Target, a GNAT family acetyltransferase from Eubacteriales (possibly one domain of it): MAVTRQMIFPLAFYKKSKFNGSKGALNYRIEKVSGEDRDEFLLTIWKGPFCYEATREEKTTHRYPFSDEGLDAIVEKLNQL

Starting design, an 87-residue minibinder: GLAALIIFLVQKLLRESGISKEFKLFFRIIFKQFIKELKSGEKSPEKAFKRFKRQMKFFAEESGDRRFKKVAKRILRKIEKMIKKSQ

The two are predicted to dock like this:
Amino acid sequence: MAVTRQMIFPLAFYKKSKFNGSKGALNYRIEKVSGEDRDEFLLTIWKGPFCYEATREEKTTHRYPFSDEGLDAIVEKLNQL
Amino acid sequence: GLAALIIFLVQKLLRESGISKEFKLFFRIIFKQFIKELKSGEKSPEKAFKRFKRQMKFFAEESGDRRFKKVAKRILRKIEKMIKKSQ
């Protein structure tokens, strides 16, 4: 099923919070992290039936600008998987 | 177990709620991760619920939908009571 922008919370949510979601069998976490010069989004992806804290599956990560454009890129990335 | 009872209750309440398909879908995405946390034992049920509650309250307020706000509030209260009784 396709992920839409409405399904991942707006930029303001991420100033203080993290979001764990799923797309079929994939799980993902979206969170704000500090980059070298600017805040960034860290997208973490893993498979299987377990949550972020419990999974033993490989976690892959991707970084994006902390902006609406970064959220657009995250949606695009999730829809390629 | 606790997770199974919560799943049954929540699915019934969502089905009966009359809220939009989009709200139900997003609710279920957040709820699925909460259930995974609850089943894992990596967090206390109260901690897992706190994350779920924060996400649901934010989503409900952003929606501006009075019916969804009421449904979310009811569901959150029922889950909280079930968690307290299981402790």
């Amino acid at each position: 099923m396709a992920v839409t922008r409405q399904m991942i919370f707006p930029l303001a949510f991420y100033k203080k919070s993290k979001f764990n979601g799923s797309k079929g069998a994939l799980n993902y976490r979206i969170e704000k992290v500090s980059g070298e010069d600017r805040d960034e989004f860290l997208l973490t992806i893993w498979k299987g039936p377990f949550c972020y804290e419990a999974t033993r599956e490989e976690k892959t990560t991707h970084r994006y600008p902390f902006s609406d454009e970064g959220l657009d890129a995250i949606v695009e990335k999730l829809n390629q998987l | 177990g606790l997770a199974a009872l919560i799943i049954f209750l929540v699915q019934k309440l969502l089905r009966e709620s009359g809220i939009s398909k989009e709200f139900k879908l997003f609710f279920r995405i957040i709820f699925k991760q909460f259930i995974k946390e609850l089943k894992s034992g990596e967090k206390s049920p109260e901690k897992a619920f706190k994350r779920f509650k924060r996400q649901m309250k934010f989503f409900a307020e952003e929606s501006g939908d009075r019916r969804f706000k009421k449904v979310a509030k009811r569901i959150l209260r029922k889950i909280e009571k079930m968690i307290k009784k299981s402790q």

The binder's second and third helices meet a hydrophobic patch formed by target Met7, Phe9, Pro10, Phe13 and Phe19. Beside it lie the target's Asn20, Gly21 and Asn27, then Pro49, Cys51, Glu53 and Ala54. All structures and binding effects here are a model's predictions, not measurements. Swaps are always in the binder, and each design is compared with the baseline, the best one so far.

## Design 1: F58L+F59Y

Predicted affinity decreases relative to the baseline, the starting design. Binder Phe58 covers target Phe9, Pro10 and Phe13, while binder Phe59 also touches Phe9. Losing a ring or adding a hydroxyl could disturb this greasy cluster, but the variant has no reliable placement to show which.

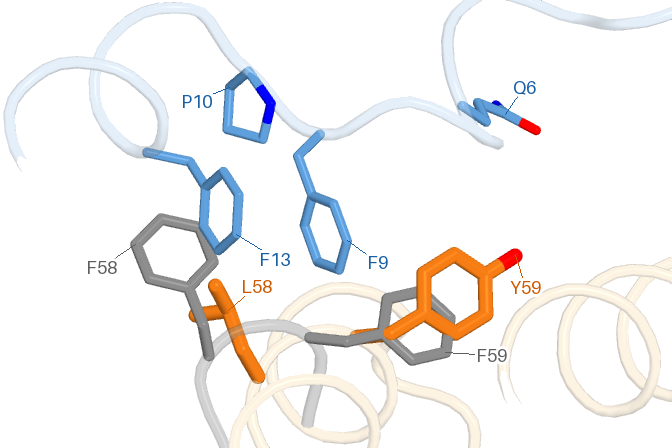
F58L+F59Y near target Phe9, Pro10 and Phe13, with old side chains gray, new ones orange and target residues blue. Each close-up shows one of several predicted models, with close polar atoms joined by dashes; the description keeps to bonds found in a majority of the models.

## Design 2: R51W

Per the model, binding moves sharply downward. Binder Arg51 forms a salt bridge with target Glu53, though it also lies near the like-charged target Arg29. A bulky, rigid tryptophan may not fit here, although its position is uncertain.

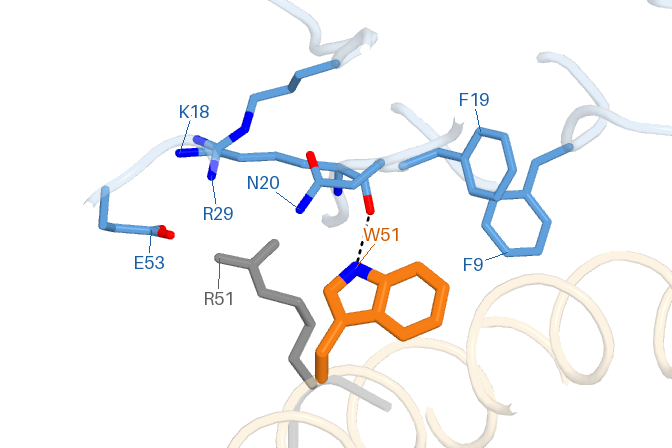
R51W with target Lys18, Phe19, Asn20, Arg29 and Glu53.

## Design 3: K32Y+S40V

These swaps greatly reduce predicted affinity. Binder Lys32 only grazes target Ser22 and Gly24, as binder Ser40 does target Cys51 and Ala54. Such light contacts do not explain the loss, and the new complex is too uncertain to interpret.

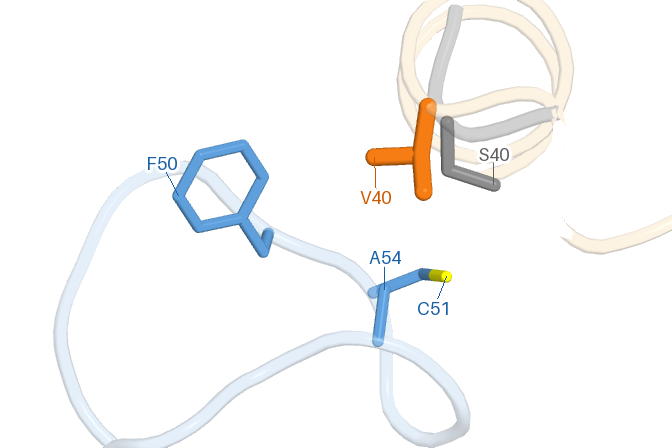
S40V beside target Phe50, Cys51 and Ala54.

## Design 4: F26R+F58I

The prediction is a probable large impairment. Binder Phe26 rests against target Met7, Phe9 and Phe19, so this design takes two rings off the hydrophobic patch at once. No dependable binding mode emerges, and their effects cannot be separated.

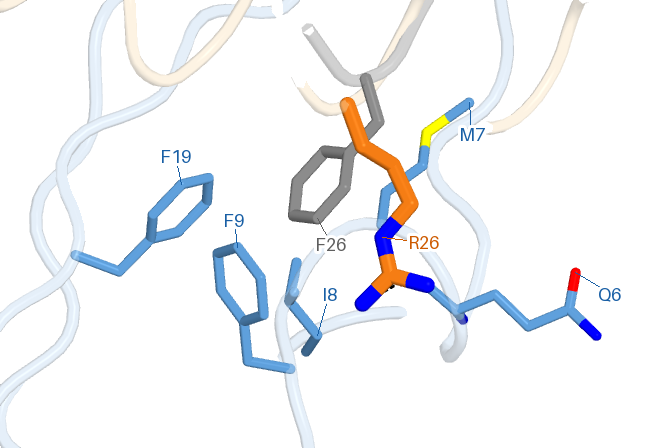
F26R near target Met7, Phe9 and Phe19.

## Design 5: I30L

Modelled engagement of the target wanes sharply. Binder Ile30 touches target Phe9. Leucine is just as large and similarly greasy but branches differently, which suggests shape matters here, though the model cannot place the variant with confidence.

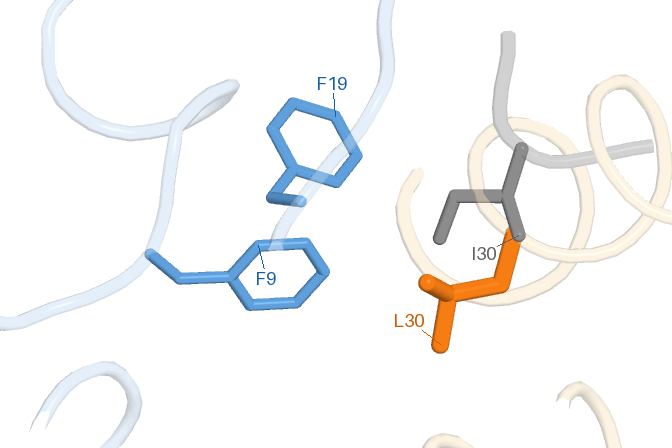
I30L with target Phe9 and Phe19.

## Design 6: Q33S

Predicted affinity falls below the baseline. Binder Gln33 lies against target Asn20 and Gly21, hydrogen-bonding to the Gly21 backbone and to target Asn27. Serine may be too short to find a partner on this polar strip, but its contacts remain unresolved.

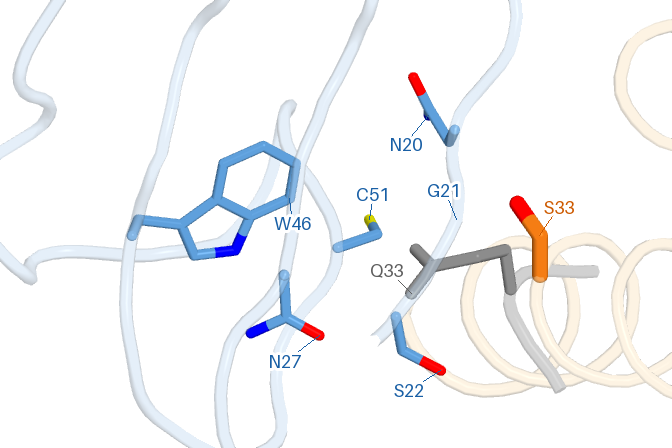
Q33S near target Asn20, Gly21 and Asn27.

## Design 7: F26K+F58V

Computed binding moves downward. Both binder rings that flank target Phe9 are again replaced, now by a flexible cation and a small branched side chain. The docking is unreliable, and either swap could be responsible.

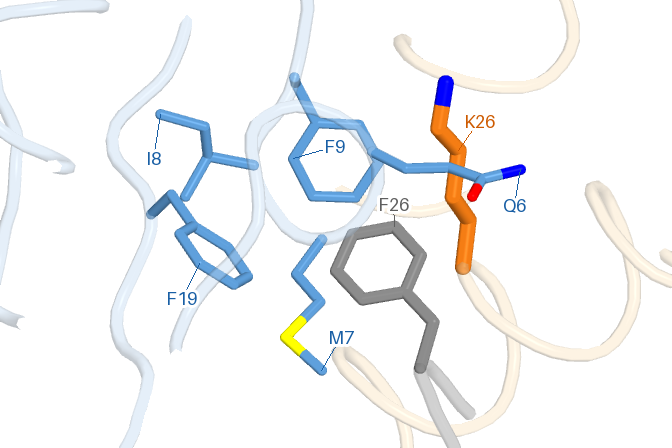
F26K beside target Met7, Phe9 and Phe19.

## Design 8: K36R

This swap is predicted to weaken affinity greatly. Binder Lys36 hydrogen-bonds to target Asn27 and runs along target Pro49 and Cys51. Arginine keeps the charge, so its broader tip may be the problem, though no trustworthy structure confirms this.

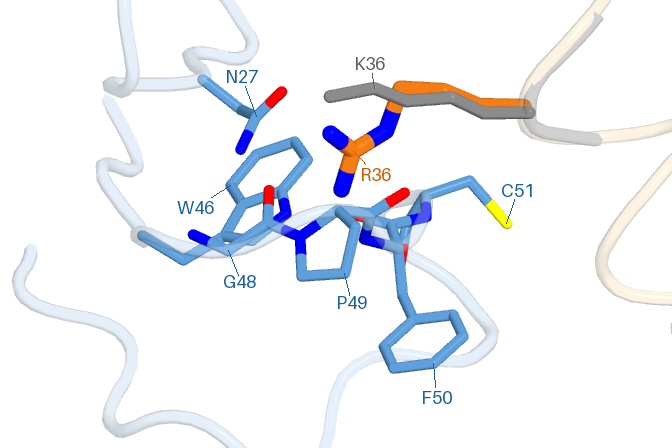
K36R, laid onto the earlier design's pose, with target Asn27, Pro49 and Cys51.

## Design 9: E42Y

The model points to a large improvement. Glu42, in a binder loop, sits against target Glu53 and Ala54, and tyrosine keeps both contacts. It plausibly offers more surface while removing a negative charge next to another. Elsewhere, binder Glu62 gains contact with target Pro10, and binder Lys43 packs less closely with Glu53. E42Y is carried forward as the new baseline.

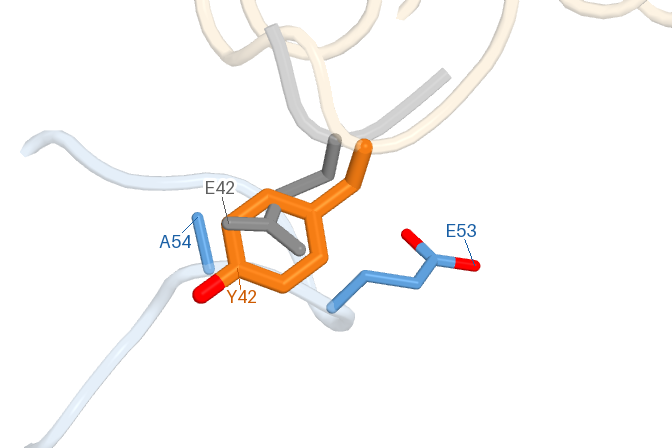
E42Y against target Glu53 and Ala54.

## Design 10: F58V

Predicted engagement drops steeply. In the baseline, binder Phe58 spans target Phe9, Pro10, Ala12 and Phe13. Valine probably cannot cover that much surface, and the model finds no convincing arrangement. Made alone, this swap points to the value of the ring.

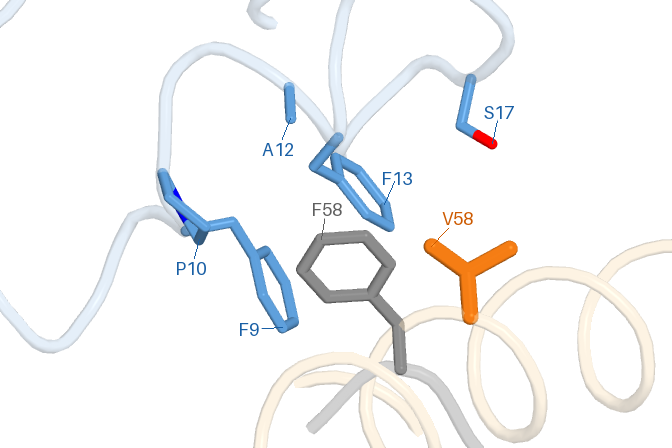
F58V with target Phe9, Pro10, Ala12 and Phe13.

## Design 11: E62V

Affinity is predicted to decrease. Binder Glu62 leans on target Pro10, whereas the shorter valine only brushes it. Reach seems to count for more here than hydrophobicity.

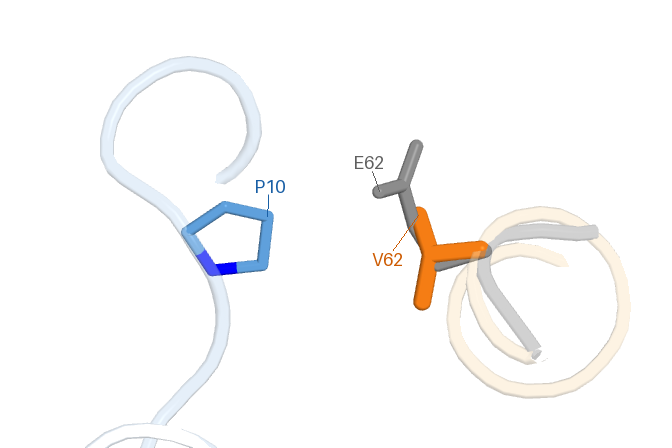
E62V next to target Pro10.

## Design 12: K21D

Per the model, binding slips below the baseline. Neither lysine nor aspartate at binder position 21 touches the target consistently. Binder Glu62 loses target Pro10 while binder Lys43 settles back against target Glu53, so the charge reversal may act indirectly, but the contacts give no clear cause.

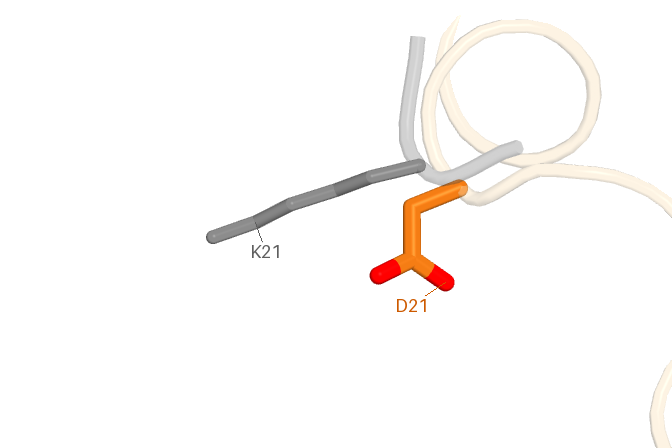
K21D, with no target residue close enough to be drawn.

## Design 13: I29L

The swap strongly reduces computed affinity. Binder Ile29 nestles against target Gly21, but leucine meets target Met7 instead. Binder Phe26, Lys36 and Glu62 lose contact with target Phe19, Cys51 and Pro10, respectively. The altered branching appears to unsettle the wider interface.

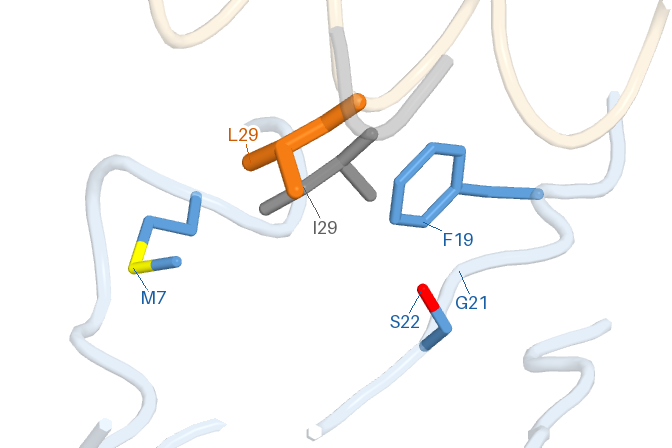
I29L among target Met7, Phe19 and Gly21.

## Design 14: K36V

A large impairment is predicted. Valine touches target Phe50 and Cys51 but gives up the lysine's contact with target Pro49 and hydrogen bond to target Asn27. Binder Gln33 also loses its bond to the target Gly21 backbone. With arginine faring poorly too, this position seems to need a long, slender donor.

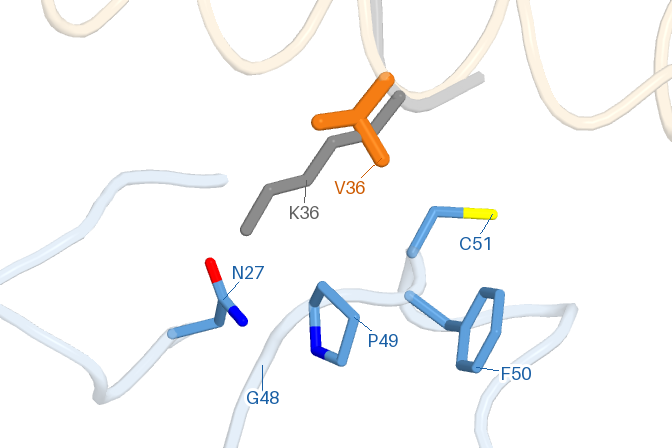
K36V near target Asn27, Pro49, Phe50 and Cys51.

## Design 15: R54L

Modelled engagement weakens greatly. Binder Arg54 only skims target Ser17 in the baseline. Leucine gains contact with target Phe13, and binder Gln33 adds a hydrogen bond to target Ser22. These gains leave the decline unexplained: more contacts need not mean a better design.

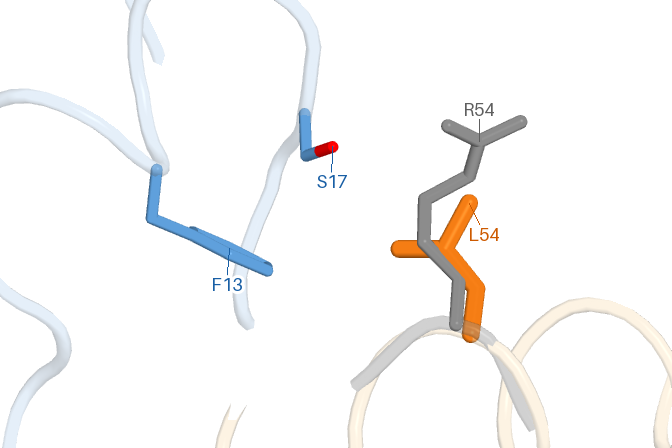
R54L with target Phe13 and Ser17.

## Design 16: F26K+Q33D

Predicted affinity increases. Binder Lys26 gives up the ring's contact with target Phe19 but still lies along target Met7 and Phe9, and it adds a hydrogen bond to the target Gln6 backbone. Lysine's greasy stem and polar tip can serve both roles. Binder Ile29 now reaches Phe19.

Binder Asp33 trades glutamine's bonds to target Gly21 and Asn27 for one to target Asn20, while binder Gln55 loses its bond to the target Lys18 backbone. Neither swap can be credited alone, and both join the baseline.

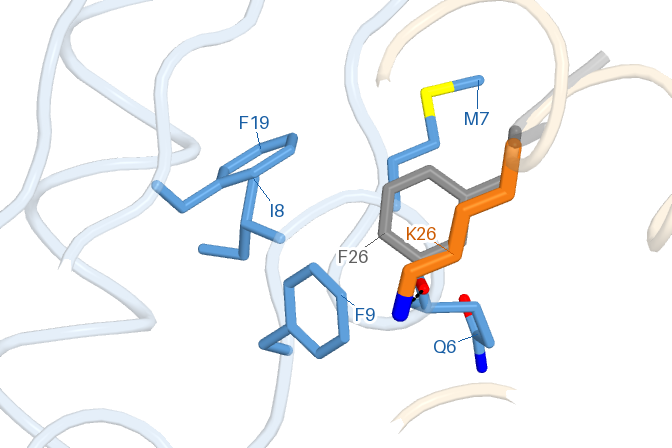
F26K with target Gln6, Met7, Phe9 and Phe19.

## Design 17: R51S

Computed binding moves upward. In this baseline, binder Arg51 has no salt bridge and merely grazes target Lys18, Phe19 and Asn20. Serine makes no lasting contact. Together with the tryptophan result, this suggests that less bulk suits the position, and removing a positive charge near Lys18 may also help. R51S is kept in the baseline.

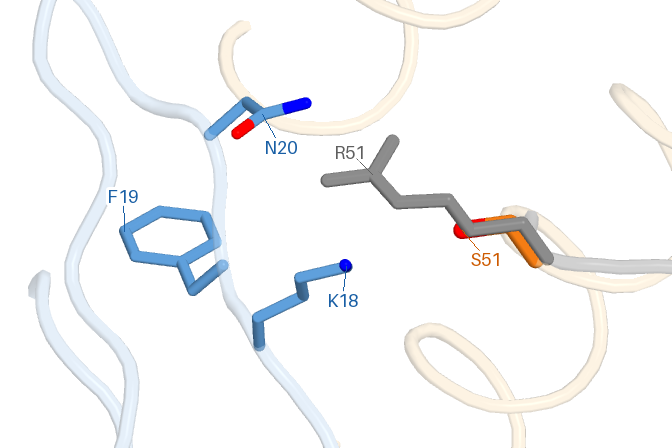
R51S near target Lys18, Phe19 and Asn20.

## Design 18: F58V

On the updated baseline, this swap greatly reduces predicted affinity. Valine keeps target Phe13 but leaves target Phe9, Pro10 and Ala12 for target Lys16 and Ser17. Binder Glu22, Ile30 and Lys32 gain contacts, while binder Leu25, Lys26 and Ile29 lose target Met1, Met7 and Gly21, respectively. The binder seems to shift without its aromatic anchor.

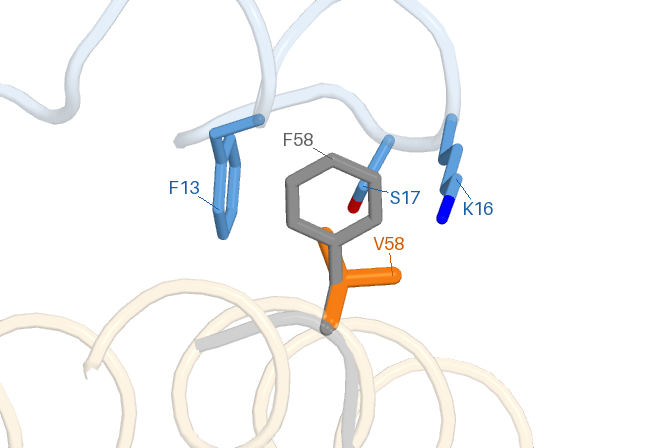
F58V, with the old binder laid onto the new pose, near target Phe13, Lys16 and Ser17.

## What this target wants

The best is design 17, which carries F26K+Q33D+E42Y+R51S. It has a confidently modelled interface and is predicted to bind far better than the starting design.

Final sequence: GLAALIIFLVQKLLRESGISKEFKLKFRIIFKDFIKELKSGYKSPEKAFKSFKRQMKFFAEESGDRRFKKVAKRILRKIEKMIKKSQ

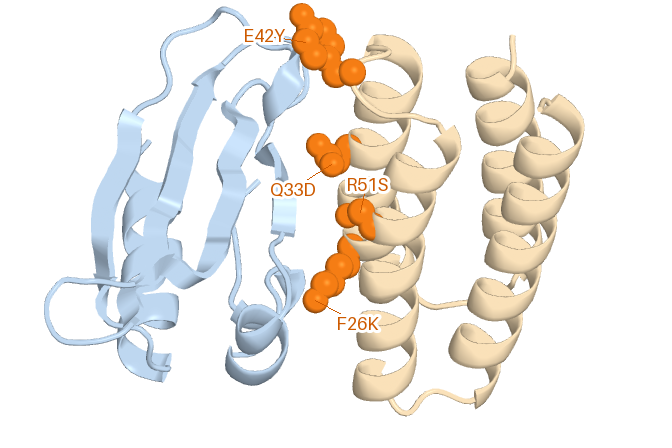
The final complex, with the target pale blue, the binder pale orange and the side chains that differ from the start as orange spheres.

The predictions favor a hydrophobic center around target Phe9 and Phe13, covered by binder Phe58 with support from Ile30, Gln55 and Phe59. Every design that replaces Phe58 fares worse. Binder Ile29 fits against target Phe19 and Gly21, and binder Leu25 meets target Met1 and Met7.

Around this center, they favor well-placed hydrogen bonds: binder Lys36 to target Asn27 and, tested together, binder Lys26 and Asp33 to the target's Gln6 backbone and Asn20. They also favor tyrosine over glutamate at binder position 42 beside target Glu53, a small residue at 51, and enough length at 62 to reach target Pro10.

In the binder, the predictions argue against shrinking Phe58, adding bulk at 51, putting leucine at 54 or reversing the charge at 21. Even conservative swaps, leucine at 29 or 30 and arginine at 36, are predicted to be costly.